Researcher: What surface does this minibinder cover on its target, a pyridoxamine 5-phosphate oxidase family protein from Actinomycetes?

The target sequence is: MGIPLADRQELLTQPLIAALSVSRENGQGPLTVPIWYDYTPGGEVWFVTGKDSLKTRLIKAAGRCTLMVERLDPTVRYVSVEGPVRIADAAEGESEAMARRYLPPEAVGPYLAEAANFPPEVTVRLSPENWLSADLGAF

The starting binder, 68 residues long, is: NFLFNLFNNNDYGDEVDDFKIAFYIVLRYFKKRGKLKQLFELYKKSGMSFKEFTKKELPKVMAAKAKE

Co-folded model of the target and the binder:
Amino acid sequence: MGIPLADRQELLTQPLIAALSVSRENGQGPLTVPIWYDYTPGGEVWFVTGKDSLKTRLIKAAGRCTLMVERLDPTVRYVSVEGPVRIADAAEGESEAMARRYLPPEAVGPYLAEAANFPPEVTVRLSPENWLSADLGAF
Amino acid sequence: NFLFNLFNNNDYGDEVDDFKIAFYIVLRYFKKRGKLKQLFELYKKSGMSFKEFTKKELPKVMAAKAKE
């Protein structure tokens, strides 16, 4: 079962470090790594990552991925969302928008100076299809 | 040699995302303590790229604070 949809969506709007999980081929367990993401209720979960990265190759092969976030305060809560993906070259401004979501304003300039040297990026967009969630209360 | 390249990919793809995460965590640590300006002054004095600074010097600063 899980928590109401609006509460799942609300958690995903927060700039949390997500666990991204994607199936591998040949019987190995999934690749699971941390990632920045963004989300607007009713829309797709999206993130930017290296065009030639291992995660991009695995996501292309699987056509789907899972993203999970959690928090501990004010209550312990997690949301996991899984679904099909679409991938495109990152549009101008997407990497900057992602950085502004997670970073304090003072750090955005130094970050963008470094980001100018990143390899080409893609944007992965996950359509939420299957949800798991729980609120485990306060500690 | 596809498997070799796949597992030996040390380019910005995977390493870049790890940099983003590390950068976020470190900045939040210093911001919560009111020391974000001090962090950027250390970075400027280092003469390093910010990526180098976060990999090489910042762990030393974090380790020193863990001993207080």
């Amino acid at each position: 079962m899980g928590i109401p949809l609006a509460d799942r969506q609300e958690l995903l709007t927060q700039p949390l470090i997500a666990a991204l999980s994607v199936s591998r081929e040949n019987g190995q367990g999934p690749l699971t790594v941390p990632i920045w993401y963004d989300y607007t209720p009713g829309g797709e979960v999206w993130f930017v990552t290296g065009k030639d990265s291992l995660k991009t190759r695995l996501i292309k092969a699987a056509g789907r991925c899972t993203l999970m976030v959690e928090r501990l305060d004010p209550t312990v809560r997690y949301v996991s969302v899984e679904g099909p993906v679409r991938i495109a070259d990152a549009a101008e401004g997407e990497s900057e928008a992602m950085a502004r979501r997670y970073l304090p304003p003072e750090a955005v300039g130094p970050y963008l100076a470094e980001a100018a040297n990143f390899p080409p990026e893609v944007t992965v967009r996950l359509s939420p299809e299957n949800w798991l969630s729980a609120d485990l209360g306060a500690f | 040699n596809f498997l070799f390249n796949l597992f030996n990919n040390n380019d910005y793809g995977d390493e870049v995302d790890d940099f983003k995460i590390a950068f976020y965590i470190v900045l939040r640590y210093f911001k919560k303590r009111g020391k974000l300006k001090q962090l950027f002054e250390l970075y400027k004095k280092s003469g390093m790229s910010f990526k180098e600074f976060t990999k090489k010097e910042l762990p030393k600063v974090m380790a020193a604070k863990a001993k207080e």

Modeller: It covers a patch of strands, loops and helices where the target's nonpolar and aromatic residues, including Ile17, Trp36, Leu103, Tyr111 and Phe118, lie alongside charged ones such as Lys55, Glu114 and Glu121. The binder's second helix supplies most of the contact. All structures and outcomes here are computed predictions, with no binding measured.

Researcher: How does the F2Y mutant compare with the start?

Modeller: It scores about the same. Binder position 2 lies in a loop, and neither ring makes lasting contact with the target. The starting design stays.

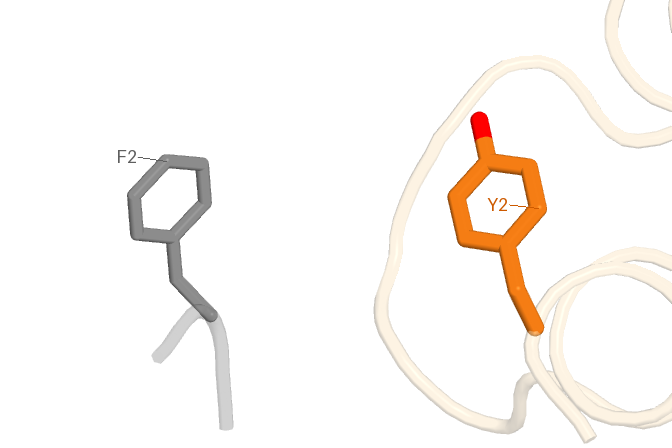
F2Y, with the old binder laid onto the new pose, the old side chain gray and the new one orange; target residues, blue in close-ups, are too distant to appear. Dashes in these pictures mark polar contacts in a single prediction; the description keeps to bonds found in a majority of the models.

Researcher: What about F40L, in the third helix?

Modeller: Predicted affinity rises, making this the best design so far. Leucine rests against the target's Glu106 and Ala107, as phenylalanine did. Elsewhere, binder Lys20 gains a hydrogen bond to the backbone of target Val48, while binder Tyr43 and the Phe50 backbone both bond to target Glu114. Binder Phe23 loses contact with target Ala107, and binder Lys51 with Glu114. The smaller side chain may let the binder settle differently.

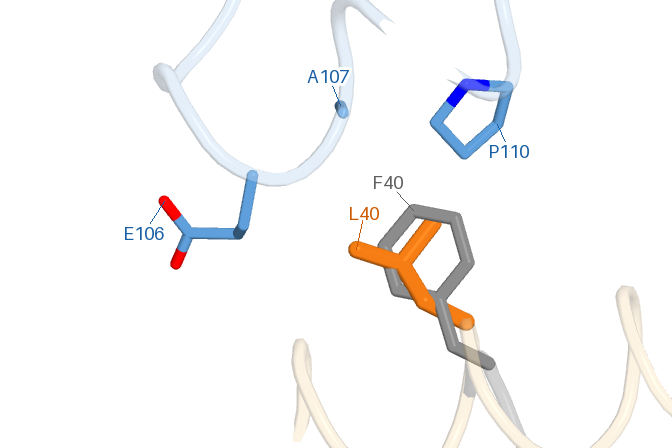
F40L beside target Glu106, Ala107 and Pro110.

Researcher: With Leu40 in place, what does F50Q do?

Modeller: The modelled interaction gets weaker, so Phe50 stays. In the binder's fourth helix, glutamine trades the backbone hydrogen bond with target Glu114 for a bond to the backbone of target Pro110, and lies against both. Binder Lys20 loses its bond to target Val48, and binder Phe19 its contact with Glu114. A polar amide may suit this spot poorly.

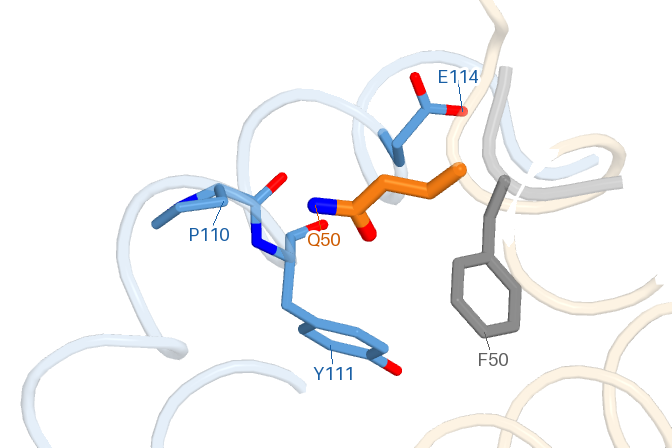
F50Q with target Pro110, Tyr111 and Glu114.

Researcher: And L40V?

Modeller: It scores below the best design so far and is dropped. Valine only grazes the target's Glu106 and Pro110, whereas leucine sits against Glu106 and Ala107. Since leucine also beats phenylalanine, the position seems to favor enough length to reach the target without the bulk of a ring.

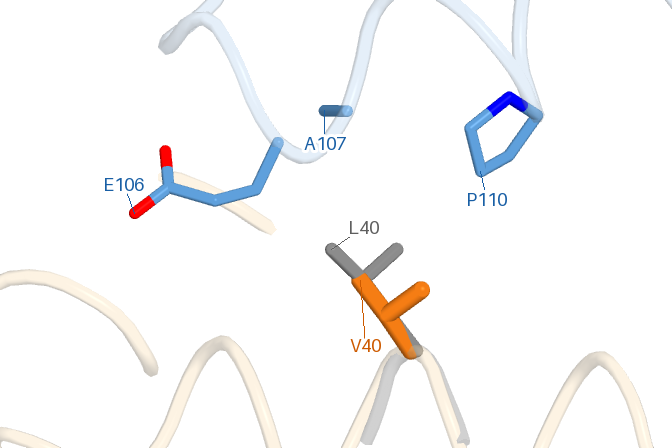
L40V near target Glu106, Ala107 and Pro110.

Researcher: What happens with I21T, in the second helix?

Modeller: Predicted binding is essentially unchanged, and Ile21 stays. Isoleucine touches the target's Ile17, Pro34 and Ile35, while threonine retains only Pro34. Binder Lys20 also loses contact with target Tyr111. Apparently this packing can shrink at little cost.

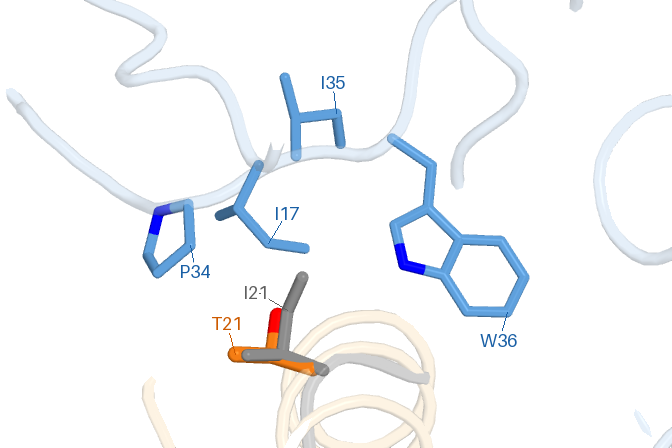
I21T among target Ile17, Pro34, Ile35 and Trp36.

Researcher: How does F23Y fare, in the same helix?

Modeller: It is superior by the score and joins F40L in the best design so far. The ring still lies against the target's Leu103 and Tyr111, but exchanges contact with Pro110 for Ala107 and hydrogen-bonds to that alanine's backbone. Binder Lys44 also reaches target Pro110. The added hydroxyl probably anchors a ring that already fits.

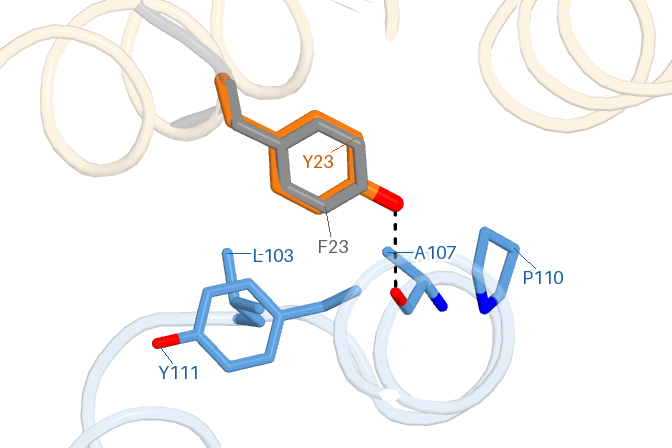
F23Y with target Leu103, Ala107, Pro110 and Tyr111.

Researcher: What does K31Y do to that design?

Modeller: Predicted affinity falls, so lysine stays. Lys31, in the binder's second helix, just brushes target Pro104, and tyrosine finds no stable contact. So small a difference does not explain the decline.

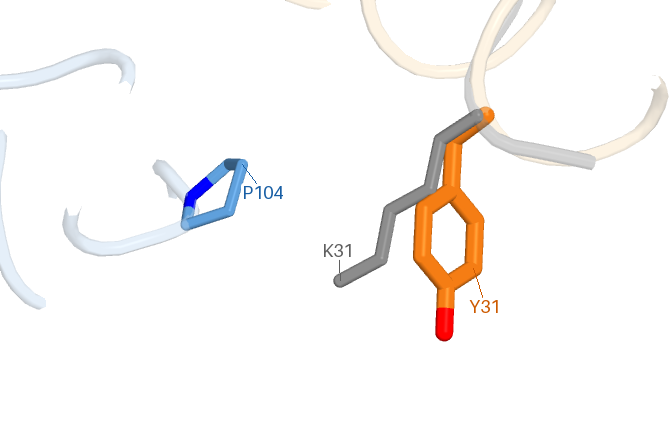
K31Y and target Pro104.

Researcher: And F50Y?

Modeller: Predicted binding is far weaker, and the swap is discarded. Tyrosine keeps the backbone hydrogen bond to target Glu114 and adds packing against it. Binder Tyr23 gains a bond to the backbone of target Tyr111, while binder Lys44 leaves target Pro110. These contacts hardly account for so large a drop, though the result with glutamine also suggests that polar groups are unwelcome here.

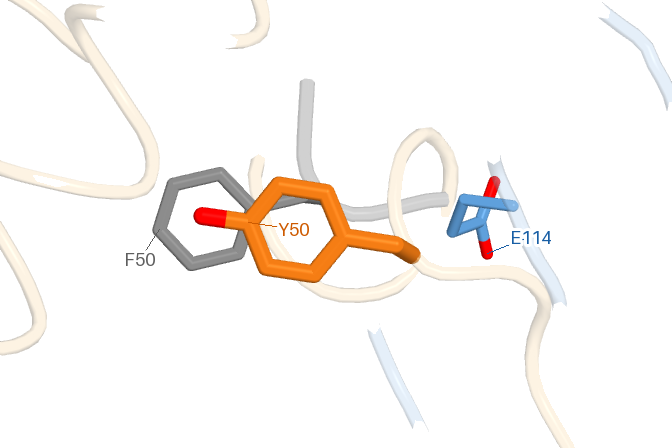
F50Y next to target Glu114.

Researcher: What about Y23Q?

Modeller: This mutant is inferior by the score, so Tyr23 remains. Glutamine still touches the target's Leu103 and Tyr111, but loses both the packing and the hydrogen bond at Ala107. Among other shifts, binder Lys20 loses its bond to target Val48. Tyrosine outscores both phenylalanine and glutamine, suggesting that ring and hydroxyl work together.

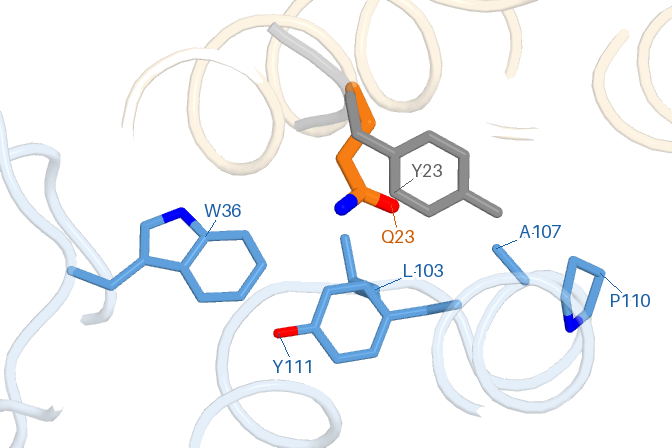
Y23Q amid target Trp36, Leu103, Ala107, Pro110 and Tyr111.

Researcher: How does I21V compare?

Modeller: It scores level with the best design so far and is not adopted. Valine keeps the target's Ile17 and Pro34 within reach but loses Ile35. As with threonine, a shorter side chain seems tolerable.

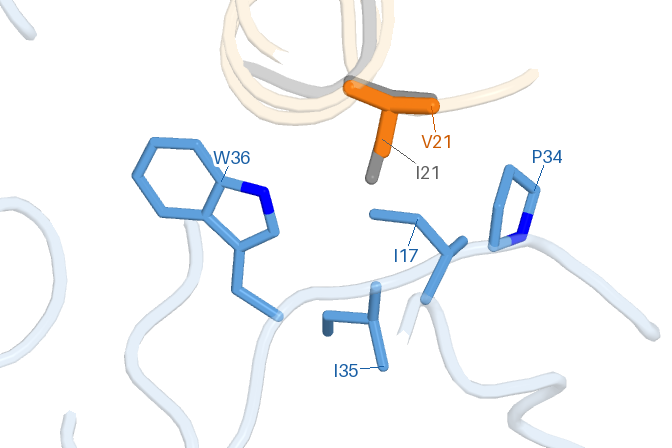
I21V with target Ile17, Pro34, Ile35 and Trp36.

Researcher: And K31I?

Modeller: Predicted affinity holds steady. Isoleucine settles against target Pro104, which lysine only skims, but the closer nonpolar contact brings no evident benefit. The binder keeps Lys31.

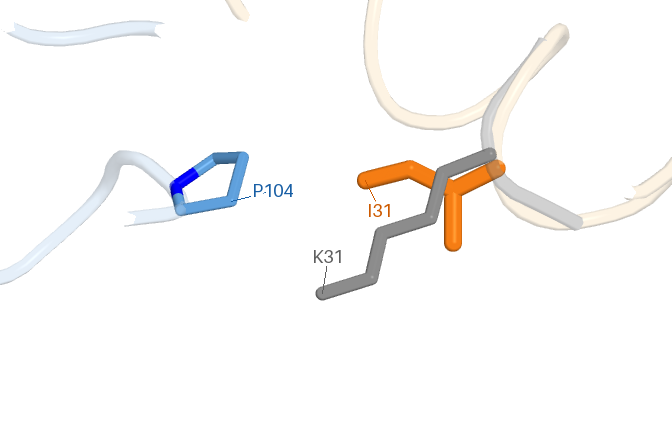
K31I beside target Pro104.

Researcher: What comes of D11E?

Modeller: The modelled interaction is about as strong as before. The swap lengthens an acidic side chain in a binder loop, and neither version engages the target consistently. Asp11 stays.

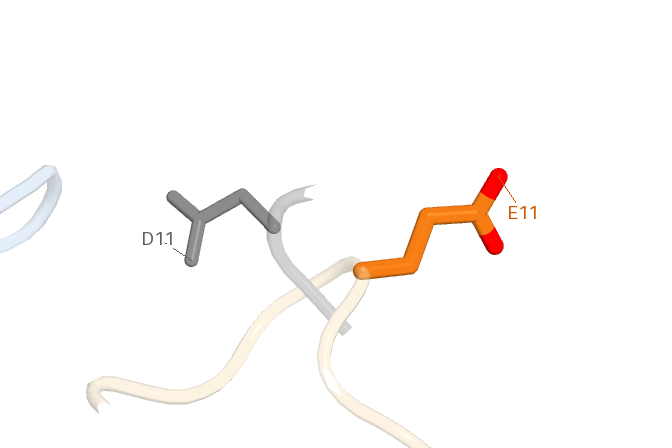
D11E, with the old binder laid onto the new pose and no target residue near enough to draw.

Researcher: What about F50L?

Modeller: Predicted affinity rises sharply, and this becomes the best design so far. Leucine preserves the backbone hydrogen bond to target Glu114 and adds packing against both Glu114 and Pro110. Binder Leu27 and Lys31 now rest on target Pro104. In exchange, binder Val16, Leu40 and Tyr43 lose contact with target Pro119, Ala107 and Pro110 respectively, and binder Asp17 comes near the like-charged target Glu121.

Glutamine at position 50 also touches Pro110 and Glu114, yet lowers the score, so contact alone is not enough. A compact, nonpolar side chain probably better matches the proline ring and the hydrocarbon stem of the glutamate.

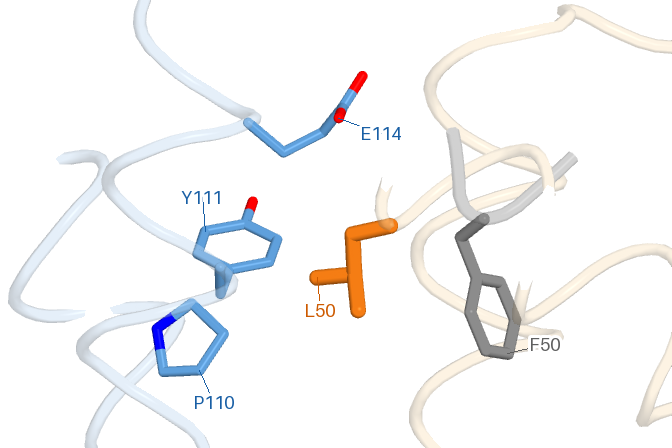
F50L with target Pro110, Tyr111 and Glu114.

Researcher: With Leu50 carried forward, what does K51M do?

Modeller: The score hardly moves, and Lys51 is retained. In the binder's fourth helix, lysine makes only glancing contact with target Glu114, and methionine is similarly marginal against the target's Glu114 and Phe118.

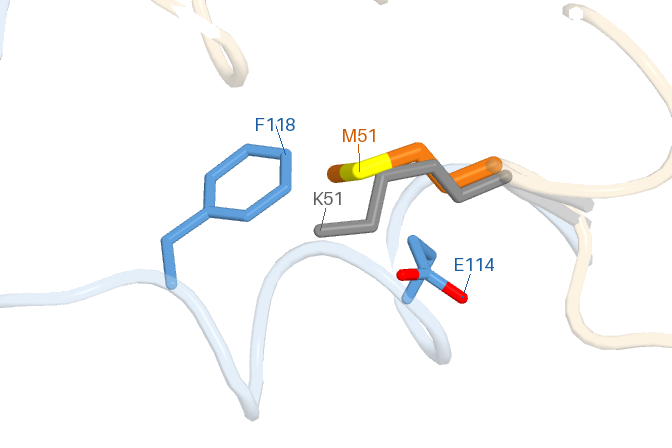
K51M near target Glu114 and Phe118.

Researcher: And V16F, in the second helix?

Modeller: Predicted binding is much the same, so Val16 stays. Phenylalanine keeps valine's contact with target Phe118 and extends to Pro119, but binder Tyr24 comes away from target Trp36. The gain and loss may cancel.

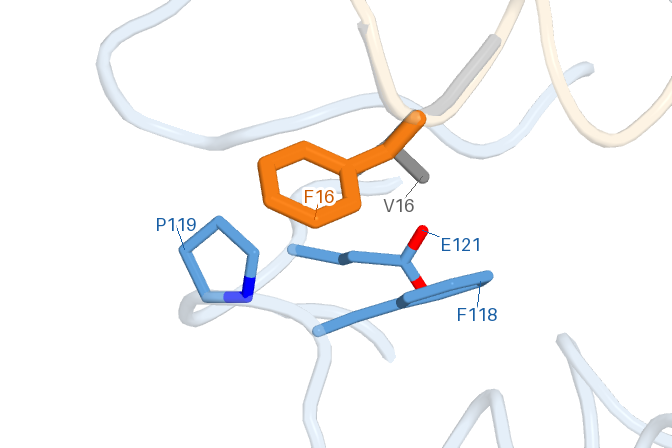
V16F beside target Phe118, Pro119 and Glu121.

Researcher: How does L36F fare, in the third helix?

Modeller: It scores below the best design so far and is set aside. The ring adds target Ala107 to leucine's contacts with Pro104 and Glu106, while binder Leu27 loses its hold on Pro104. The extra bulk may disturb neighboring packing.

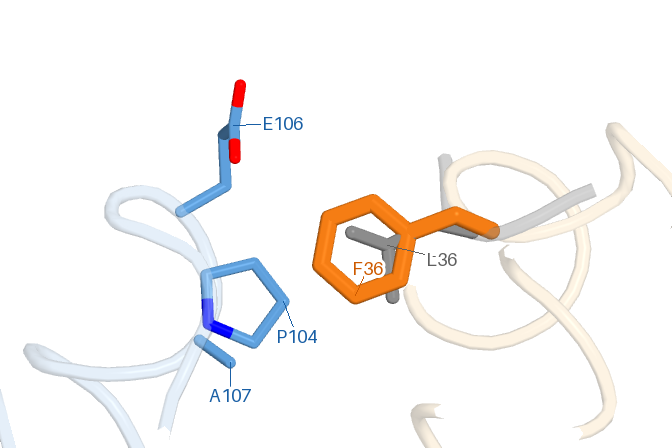
L36F with target Pro104, Glu106 and Ala107.

Researcher: Which design ranks highest overall?

Modeller: F40L+F23Y+F50L, which scores far above the start and has a confidently predicted interface.

Its sequence is: NFLFNLFNNNDYGDEVDDFKIAYYIVLRYFKKRGKLKQLLELYKKSGMSLKEFTKKELPKVMAAKAKE

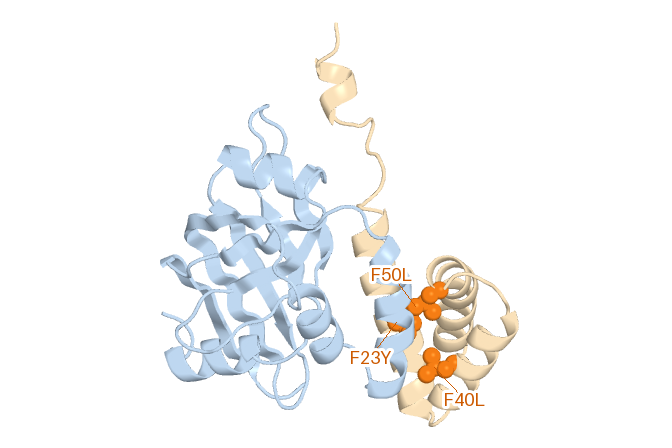
The whole final complex, with the target pale blue, the binder pale orange and the side chains that differ from the start as orange spheres.

Researcher: So what does this target want from a binder?

Modeller: The predictions favor a helix laid across its nonpolar patch. Binder Phe19 meets the target's Tyr111 and Phe118, and binder Tyr24 meets its Ile17, Trp36 and Tyr102. Binder Asp17 and Lys20 form salt bridges with target Lys55 and Glu121 respectively. No mutant alters those binder residues, so their importance is inferred from contacts alone.

The clearest preferences are tyrosine at binder position 23, combining ring packing with a hydrogen bond to the target's Ala107 backbone, leucine at 40 against target Glu106, and leucine at 50 against target Pro110 and Glu114. Binder positions 2, 11, 16, 21 and 51 tolerate the swaps tried. The predictions disfavor glutamine at 23, a side chain as short as valine at 40, the aromatic rings tried at 31, 36 and 40, and polar groups at 50, above all tyrosine.